# A nanobody against an enterobacterial acyl carrier protein

A helical phenylalanine, set among aspartates and a glutamate, is the most distinctive residue of this site on an acyl carrier protein from Enterobacterales. The binder is a 119-residue nanobody. All structures and binding outcomes here are computed, not measured.

Target: MNVKAIIARFLNEEFAPDIQPEEFDENMNLVDFGIIDSLGVLKLVAWLESDFGIVVQPEELNVDQFSSLGAIAGFVDGKLKLTMNT

Starting nanobody: QVQLAETGGGLVQPGGARTLSCAASESKFKRIILGWYRQAPGKPRELVAEINVNGRTTYGDSLKGRFTISRDNAANTVNLQMNNLAPEDTALYYCNAKVAYRGRPYDYWGQGTQVTVSS

Backbone model:
């Protein structure tokens, strides 16, 4: 499963139809450039929980964690590996 | 392409105030982070202030709350209000635009406008 590609499709579909999923620079700040706002972060987190079957703890909700495609994918990858081992 | 035009530089007395303005000409991009950087002689260029699309601001560490950035998103213009200016604020002030284009960030720079603080 390519977590980054799945998230990039969601970003294209929900927030940036003008940016194709494969065009996202993974280090580009999505919040600073206005691709997602604070409400959009909440929508993203809810979708991540539903689509990947992960749980995001309240202390994990911070702007830096969800500010780029690379950071979001790394967070999800970490969660998926943790559930695999426990 | 983004072209940046700075205005408002010049000579100012210590304790004075000045407003710098910058317009992003011929820009059709809506995802633009605007900011001001400065470079004093013999020093590296440093962040003064930056304002993102949502109005969130970031200020350089050395400004002590004396500077305020603002923007007009419809016009893609950015202003820097500088108060209580001191000789250490003497520098060439550059307008900066960071543009997200096709999912990638690009930097554009103005020519700079000189601010000189002297008695």
């Amino acid at each position: 499963m390519n977590v980054k590609a799945i998230i990039a499709r969601f970003l294209n579909e929900e927030f940036a139809p003008d940016i194709q999923p494969e065009e996202f620079d993974e280090n580009m700040n999505l919040v600073d450039f206005g691709i997602i706002d604070s409400l959009g972060v909440l929508k993203l987190v809810a979708w991540l929980e539903s689509d990947f079957g992960i749980v995001v703890q309240p202390e994990e909700l911070n702007v830096d964690q969800f500010s780029s495609l690379g950071a979001i994918a790394g967070f999800v990858d970490g969660k998926l590996k943790l559930t695999m081992n426990t | 392409q983004v072209q940046l035009a700075e205005t408002g530089g010049g000579l100012v007395q210590p304790g004075g105030a000045r407003t710098l303005s910058c317009a992003a000409s011929e820009s059709k991009f809506k995802r633009i982070i605007l900011g001001w950087y400065r470079q004093a002689p013999g020093k590296p260029r440093e962040l003064v202030a930056e304002i993102n699309v949502n109005g969130r601001t970031t200020y350089g560490d050395s400004l002590k709350g004396r500077f305020t950035i603002s923007r007009d998103n419809a016009a893609n213009t950015v202003n820097l209000q500088m108060n209580n200016l001191a000789p250490e604020d003497t520098a060439l002030y550059y307008c900066n635009a960071k543009v997200a284009y096709r999912g990638r960030p690009y930097d554009y720079w103005g020519q700079g406008t000189q601010v000189t603080v002297s008695s």

Numbering runs sequentially along each chain, without an antibody scheme. In the starting model, the binder's Ile33, Val53, Lys98, Ala100 and Pro105 gather around that phenylalanine, target Phe33. Farther out, binder Arg31 and Arg102 form salt bridges with target Asp18 and Glu23, respectively. Each variant is built on the best design so far, the incumbent, and compared with it.

## 1. A100P

If A100P is tested, it should come out far behind the incumbent. Binder Ala100, in CDR3, rests against target Phe33, but with proline the model cannot place the nanobody reliably. Proline removes the backbone NH and restricts the loop, which may distort its approach to the ring.

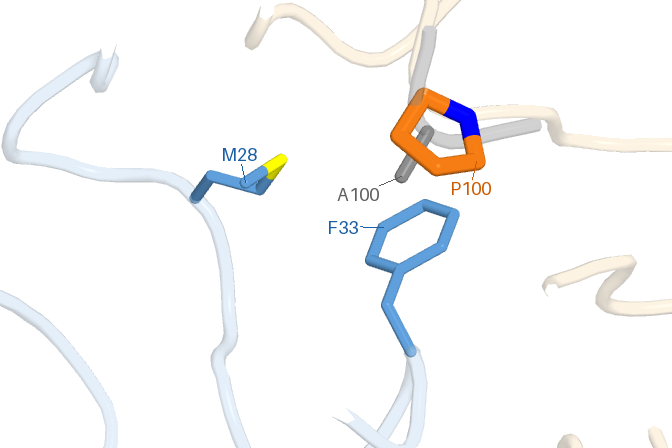
A100P beside target Met28 and Phe33, with the old side chain gray, the new one orange and target residues blue. Dashes in these pictures mark polar contacts in a single prediction; the text counts only contacts that most of the models share.

## 2. R31N, V53I, G103A

Under R31N, V53I and G103A, predicted affinity drops sharply, and no dependable pose remains. Asparagine cannot reproduce binder Arg31's salt bridge to target Asp18. Binder Val53 and Gly103 make backbone hydrogen bonds to target Asp32 and Asp25, respectively, which added bulk could disturb. Any of these could be responsible.

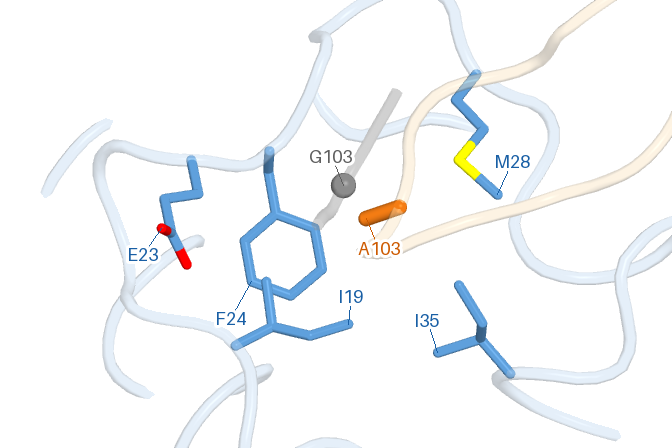
G103A with target Ile19, Glu23, Phe24, Met28 and Ile35.

## 3. R31M, N52D, K98L

The sequence containing R31M, N52D and K98L is predicted to bind far more loosely, with no settled placement. Binder Asn52, in CDR2, hydrogen-bonds to target Asp32, so an aspartate would bring like charges together. The other mutations strip positive charge from beside target Asp18 and Phe33. All make the binder less complementary to an acidic surface, though their effects cannot be separated.

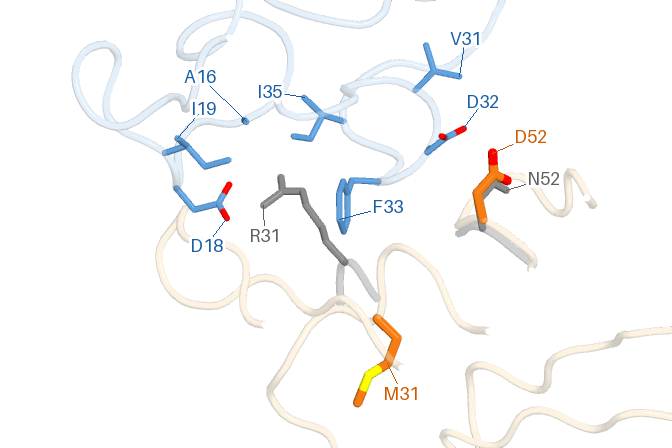
R31M and N52D, laid onto the earlier pose, near target Asp18, Asp32, Phe33 and Ile35.

## 4. R31L, K98M, P105V

Taken together, R31L, K98M and P105V appear to disfavor binding strongly in the model, which finds no convincing complex. The same charges go, along with binder Pro105, whose ring lies against target Asp25, Met28 and Phe33. Valine keeps the hydrophobicity but may not hold CDR3 in the same shape.

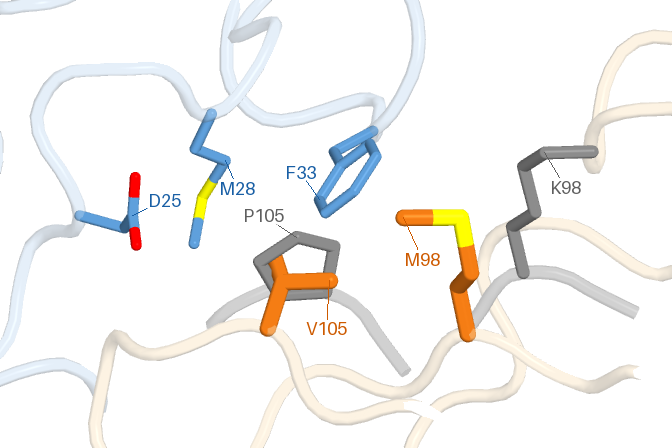
P105V and K98M with target Asp25, Met28 and Phe33.

## 5. R102K

Introducing R102K keeps predicted affinity about where it was. Binder Arg102 leans on target Glu23 and forms a salt bridge, whereas lysine only brushes Glu23 and Ile19. That bridge seems to contribute little, perhaps because water competes for it. The incumbent keeps arginine.

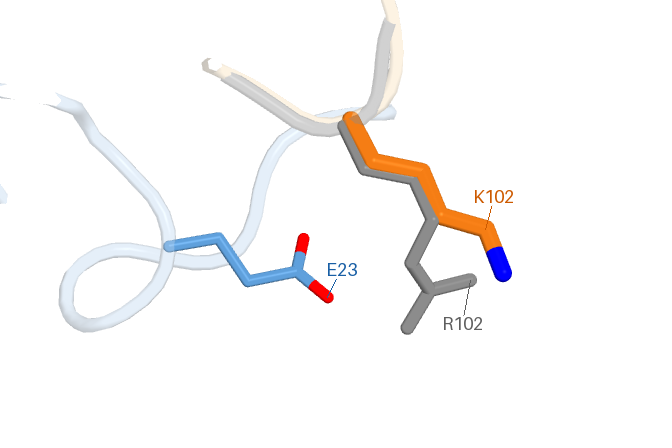
R102K beside target Glu23.

## 6. R31I, A100E, R104G

If R31I, A100E and R104G are tested together, they should fall far behind the incumbent. The pose becomes uncertain. Isoleucine cannot pair with target Asp18, and glutamate puts a charge where alanine met target Phe33. Binder Arg104 only grazes the target, but glycine could loosen CDR3. No single cause is isolated.

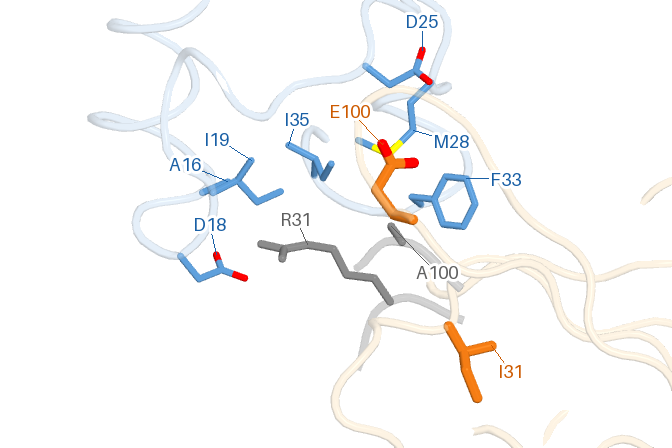
R31I and A100E, laid onto the earlier pose, near target Asp18, Met28, Phe33 and Ile35.

## 7. A100V

Under A100V, predicted affinity moves upward. Alanine reached only target Phe33; valine keeps that contact and extends to target Met28, while binder Arg31 now also meets Phe33. The likely explanation is that valine fills a little more of a hydrophobic patch without proline's backbone constraint or glutamate's charge. This variant becomes the incumbent.

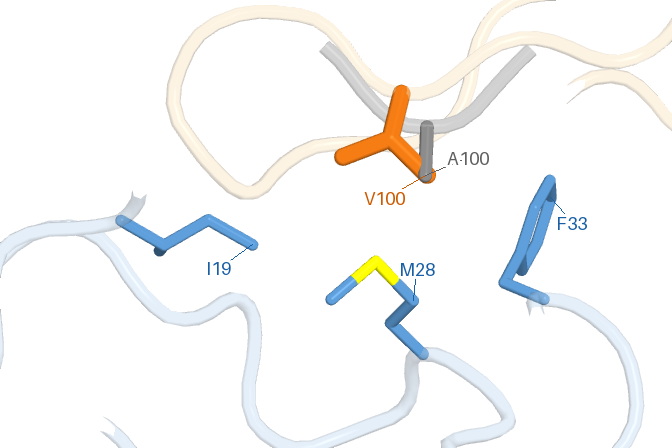
A100V with target Ile19, Met28 and Phe33.

## 8. R56L, R102L, P105I

The sequence containing R56L, R102L and P105I is expected to bind much more loosely, and it cannot be placed with confidence. The leucines give up binder Arg56's salt bridge to target Asp32 and Arg102's to Glu23, while isoleucine replaces the proline against target Met28 and Phe33. Since the Glu23 bridge looked dispensable earlier, I suspect the other mutations, without being able to prove it.

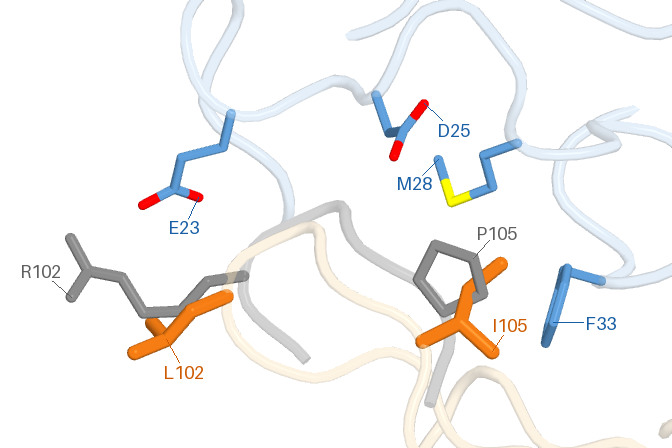
P105I and R102L with target Glu23, Asp25, Met28 and Phe33.

## 9. N54R

Taken on its own, N54R appears to disfavor binding in the model. Binder Asn54 only skims target Val31 and Gly34. Arginine lies against Gly34, hydrogen-bonds to its backbone and forms a salt bridge with target Asp37, while binder Arg31 loses touch with target Phe33. The contacts look richer on balance and do not readily explain the decline.

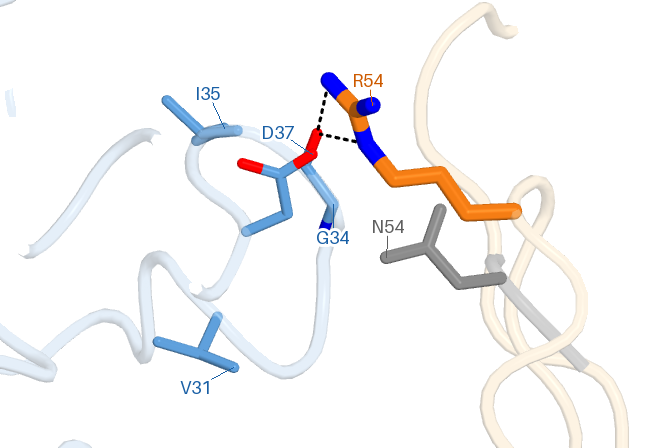
N54R with target Val31, Gly34, Ile35 and Asp37.

## 10. K98F

Introducing K98F greatly lowers predicted affinity and leaves no trustworthy pose. Binder Lys98 sits against target Phe33, where another ring might seem a natural partner. Lysine, however, offers a slender, flexible chain with a positive tip, and a rigid, neutral ring may suit neither the space nor the acidic surroundings.

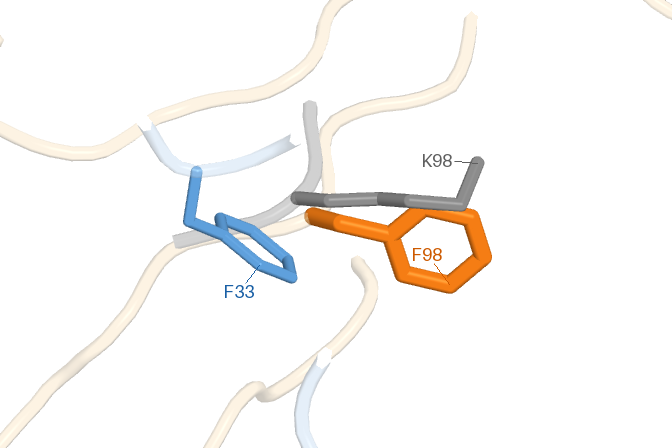
K98F beside target Phe33.

## 11. N54H, K98R, R102S

If N54H, K98R and R102S are tested together, they should finish about level with the incumbent. Binder His54 gains packing and a hydrogen bond to the backbone of target Val31, Arg98 stays against target Phe33, and Ser102 gives up the bridge to target Glu23. Gains and losses could be cancelling, but arginine looks tolerable at 98 and dispensable at 102. The set is not carried forward.

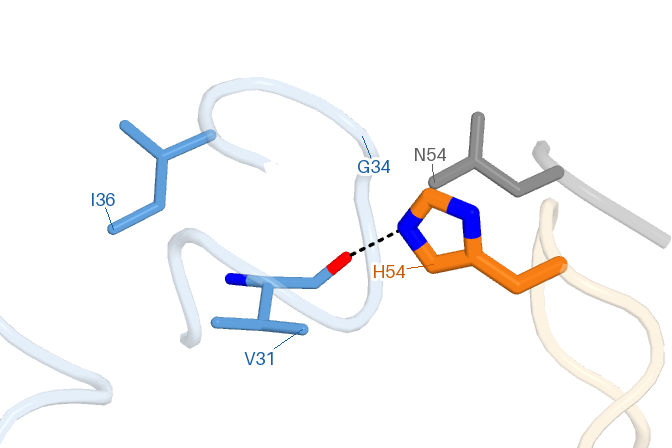
N54H with target Val31, Gly34 and Ile36.

## 12. I32Y, K98V, V100P

Under I32Y, K98V and V100P, computed affinity falls steeply, and the placement is unreliable. Binder Ile32 has no persistent target contact, but the other two positions both touch target Phe33. Proline at 100 was already damaging alone and may be enough here, although valine at 98 also sacrifices length and charge.

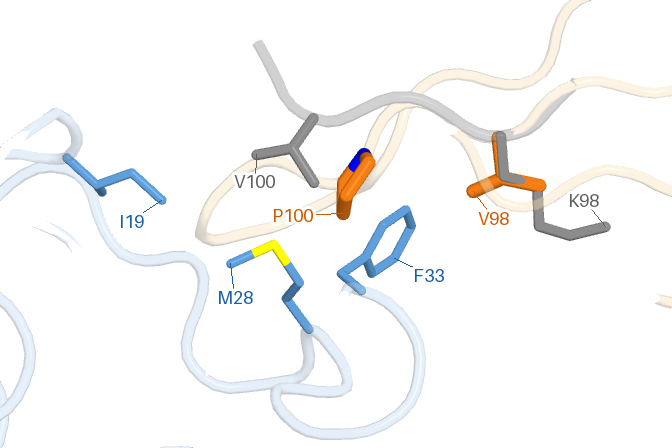
V100P and K98V, laid onto the earlier pose, with target Ile19, Met28 and Phe33.

## 13. K98Y

The sequence containing K98Y is predicted to bind more loosely. Tyrosine keeps the contact with target Phe33, and binder Asn54 gains a hydrogen bond to the backbone of target Val31, so the contacts alone do not explain the loss. Tyrosine costs less than phenylalanine, perhaps because its hydroxyl suits the polar surroundings, but neither supplies lysine's charge.

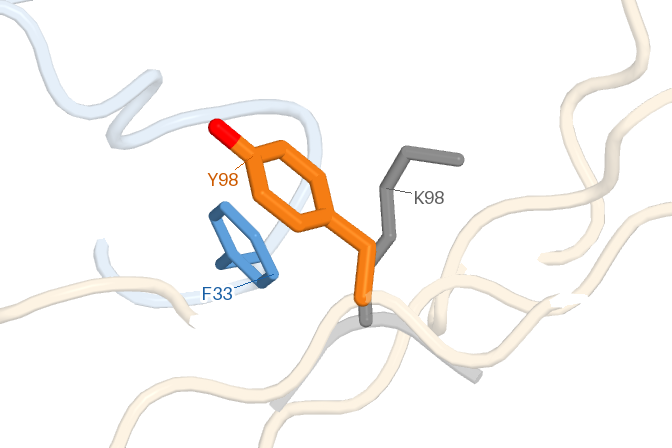
K98Y beside target Phe33.

## 14. N52M, V53A, N54R

Taken together, N52M, V53A and N54R appear to favor binding in the model. Binder Met52 lies against target Asp32, as asparagine did. Ala53 keeps touching target Phe33 and restores the backbone hydrogen bond to Asp32, present at the start but absent in the incumbent. Arg54 hydrogen-bonds to the backbone of target Gly34 and rests against Gly34 and Asp37, this time without a salt bridge.

N54R was unfavorable alone, so its neighbors evidently matter; perhaps the smaller alanine lets CDR2 settle closer, though no variant isolates it. Binder Arg31 again loses Phe33, so that contact seems unnecessary. All three mutations enter the new incumbent.

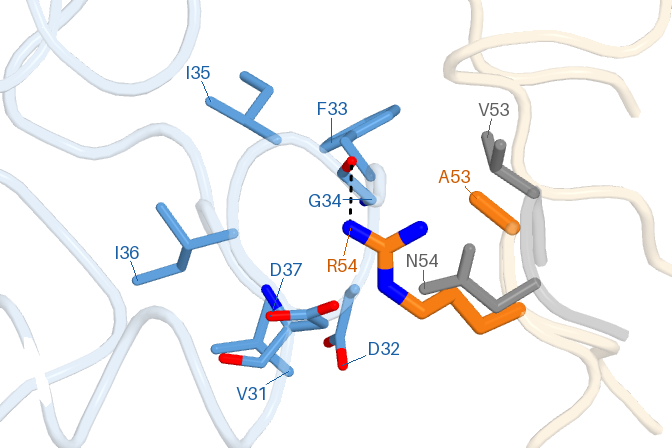
V53A and N54R with target Asp32, Phe33, Gly34 and Asp37.

## 15. R31S, M52Y, K98R

Introducing R31S, M52Y and K98R lowers predicted affinity drastically, leaving no well-defined complex. Serine can neither bridge to target Asp18 nor match arginine's reach along target Ile35, and tyrosine may crowd target Asp32. K98R was tolerated in another combination, which points tentatively toward the first two mutations.

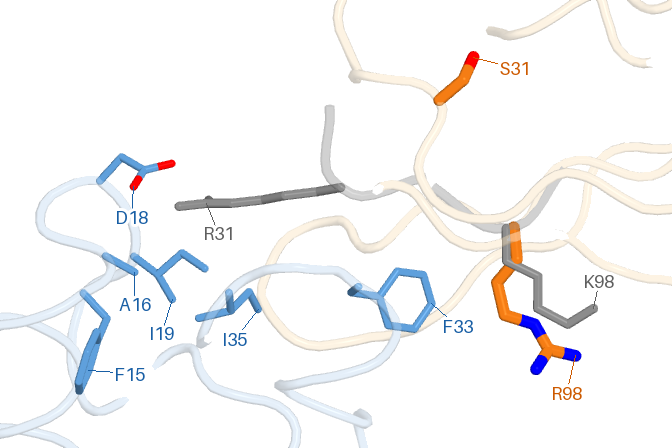
R31S and K98R, laid onto the earlier pose, near target Asp18, Phe33 and Ile35.

## 16. K28L, F29D, K30S

If K28L, F29D and K30S are tested together, they should come out roughly level with the incumbent. These CDR1 positions make no lasting target contact before or after. Even this sizeable shift toward negative charge goes unnoticed, suggesting that charge matters mainly at the interface. The incumbent stands.

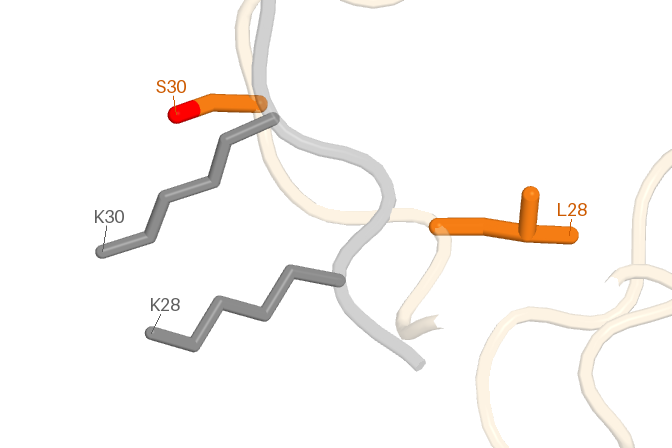
K30S and K28L, with no target residue close enough to be drawn.

## 17. F29D

Under F29D alone, predicted affinity hardly moves. Neither phenylalanine nor aspartate at this binder position engages the target steadily, which fits the neutral result. The mutation is not retained.

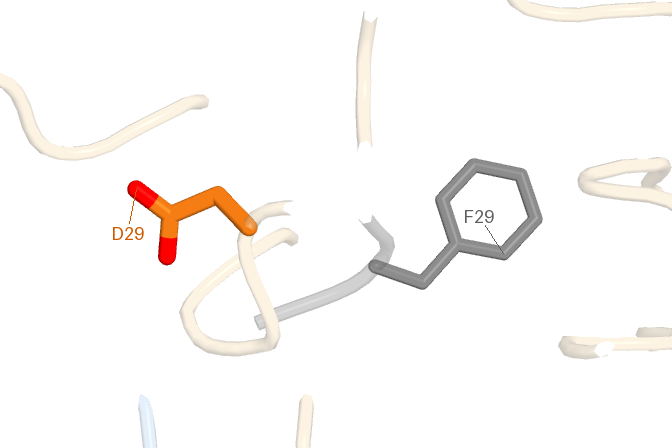
F29D, with the old binder laid onto the new pose and no target residue close enough to be drawn.

## The final design

The best design is variant 14, carrying N52M, V53A, N54R and A100V. It is predicted to bind far better than the starting nanobody, although the modelled interface is only moderately confident.

Final nanobody: QVQLAETGGGLVQPGGARTLSCAASESKFKRIILGWYRQAPGKPRELVAEIMARGRTTYGDSLKGRFTISRDNAANTVNLQMNNLAPEDTALYYCNAKVVYRGRPYDYWGQGTQVTVSS

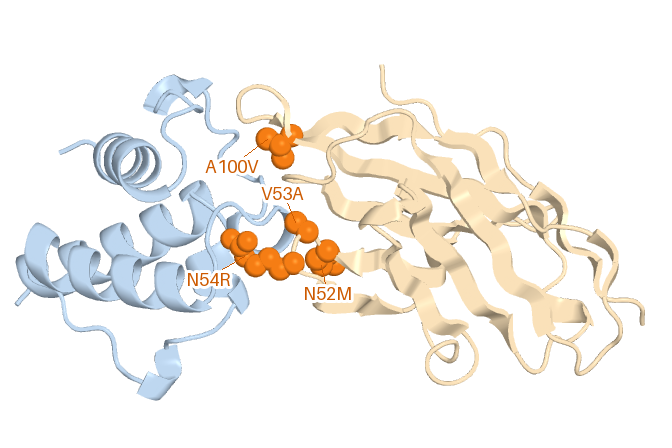
The final complex, with the target pale blue, the binder pale orange and side chains that differ from the start as orange spheres.

## What this target wants

The predictions favor compact nonpolar side chains around target Phe33 and Met28: binder Ile33, Ala53, Val100 and Pro105, with the clearest evidence for valine at 100. Position 98 prefers a long, flexible, positive side chain, lysine or possibly arginine. In CDR2, Met52, Ala53 and Arg54 are favored as a set along target Asp32, Gly34 and Asp37.

Binder Arg31 and Arg56, paired with target Asp18 and Asp32, are worth keeping, as are Gly103 and Pro105. Every variant replacing one of them was predicted to be far worse, though each carried other mutations too. Binder positions 102 and 28 to 30 look more permissive.

The predictions argue against proline at 100, aromatic rings at 98 and arginine at 54 without its accompanying CDR2 mutations. More tentatively, they discourage acidic residues facing target Asp32 or Phe33, and trading several interface charges for hydrophobic side chains at once.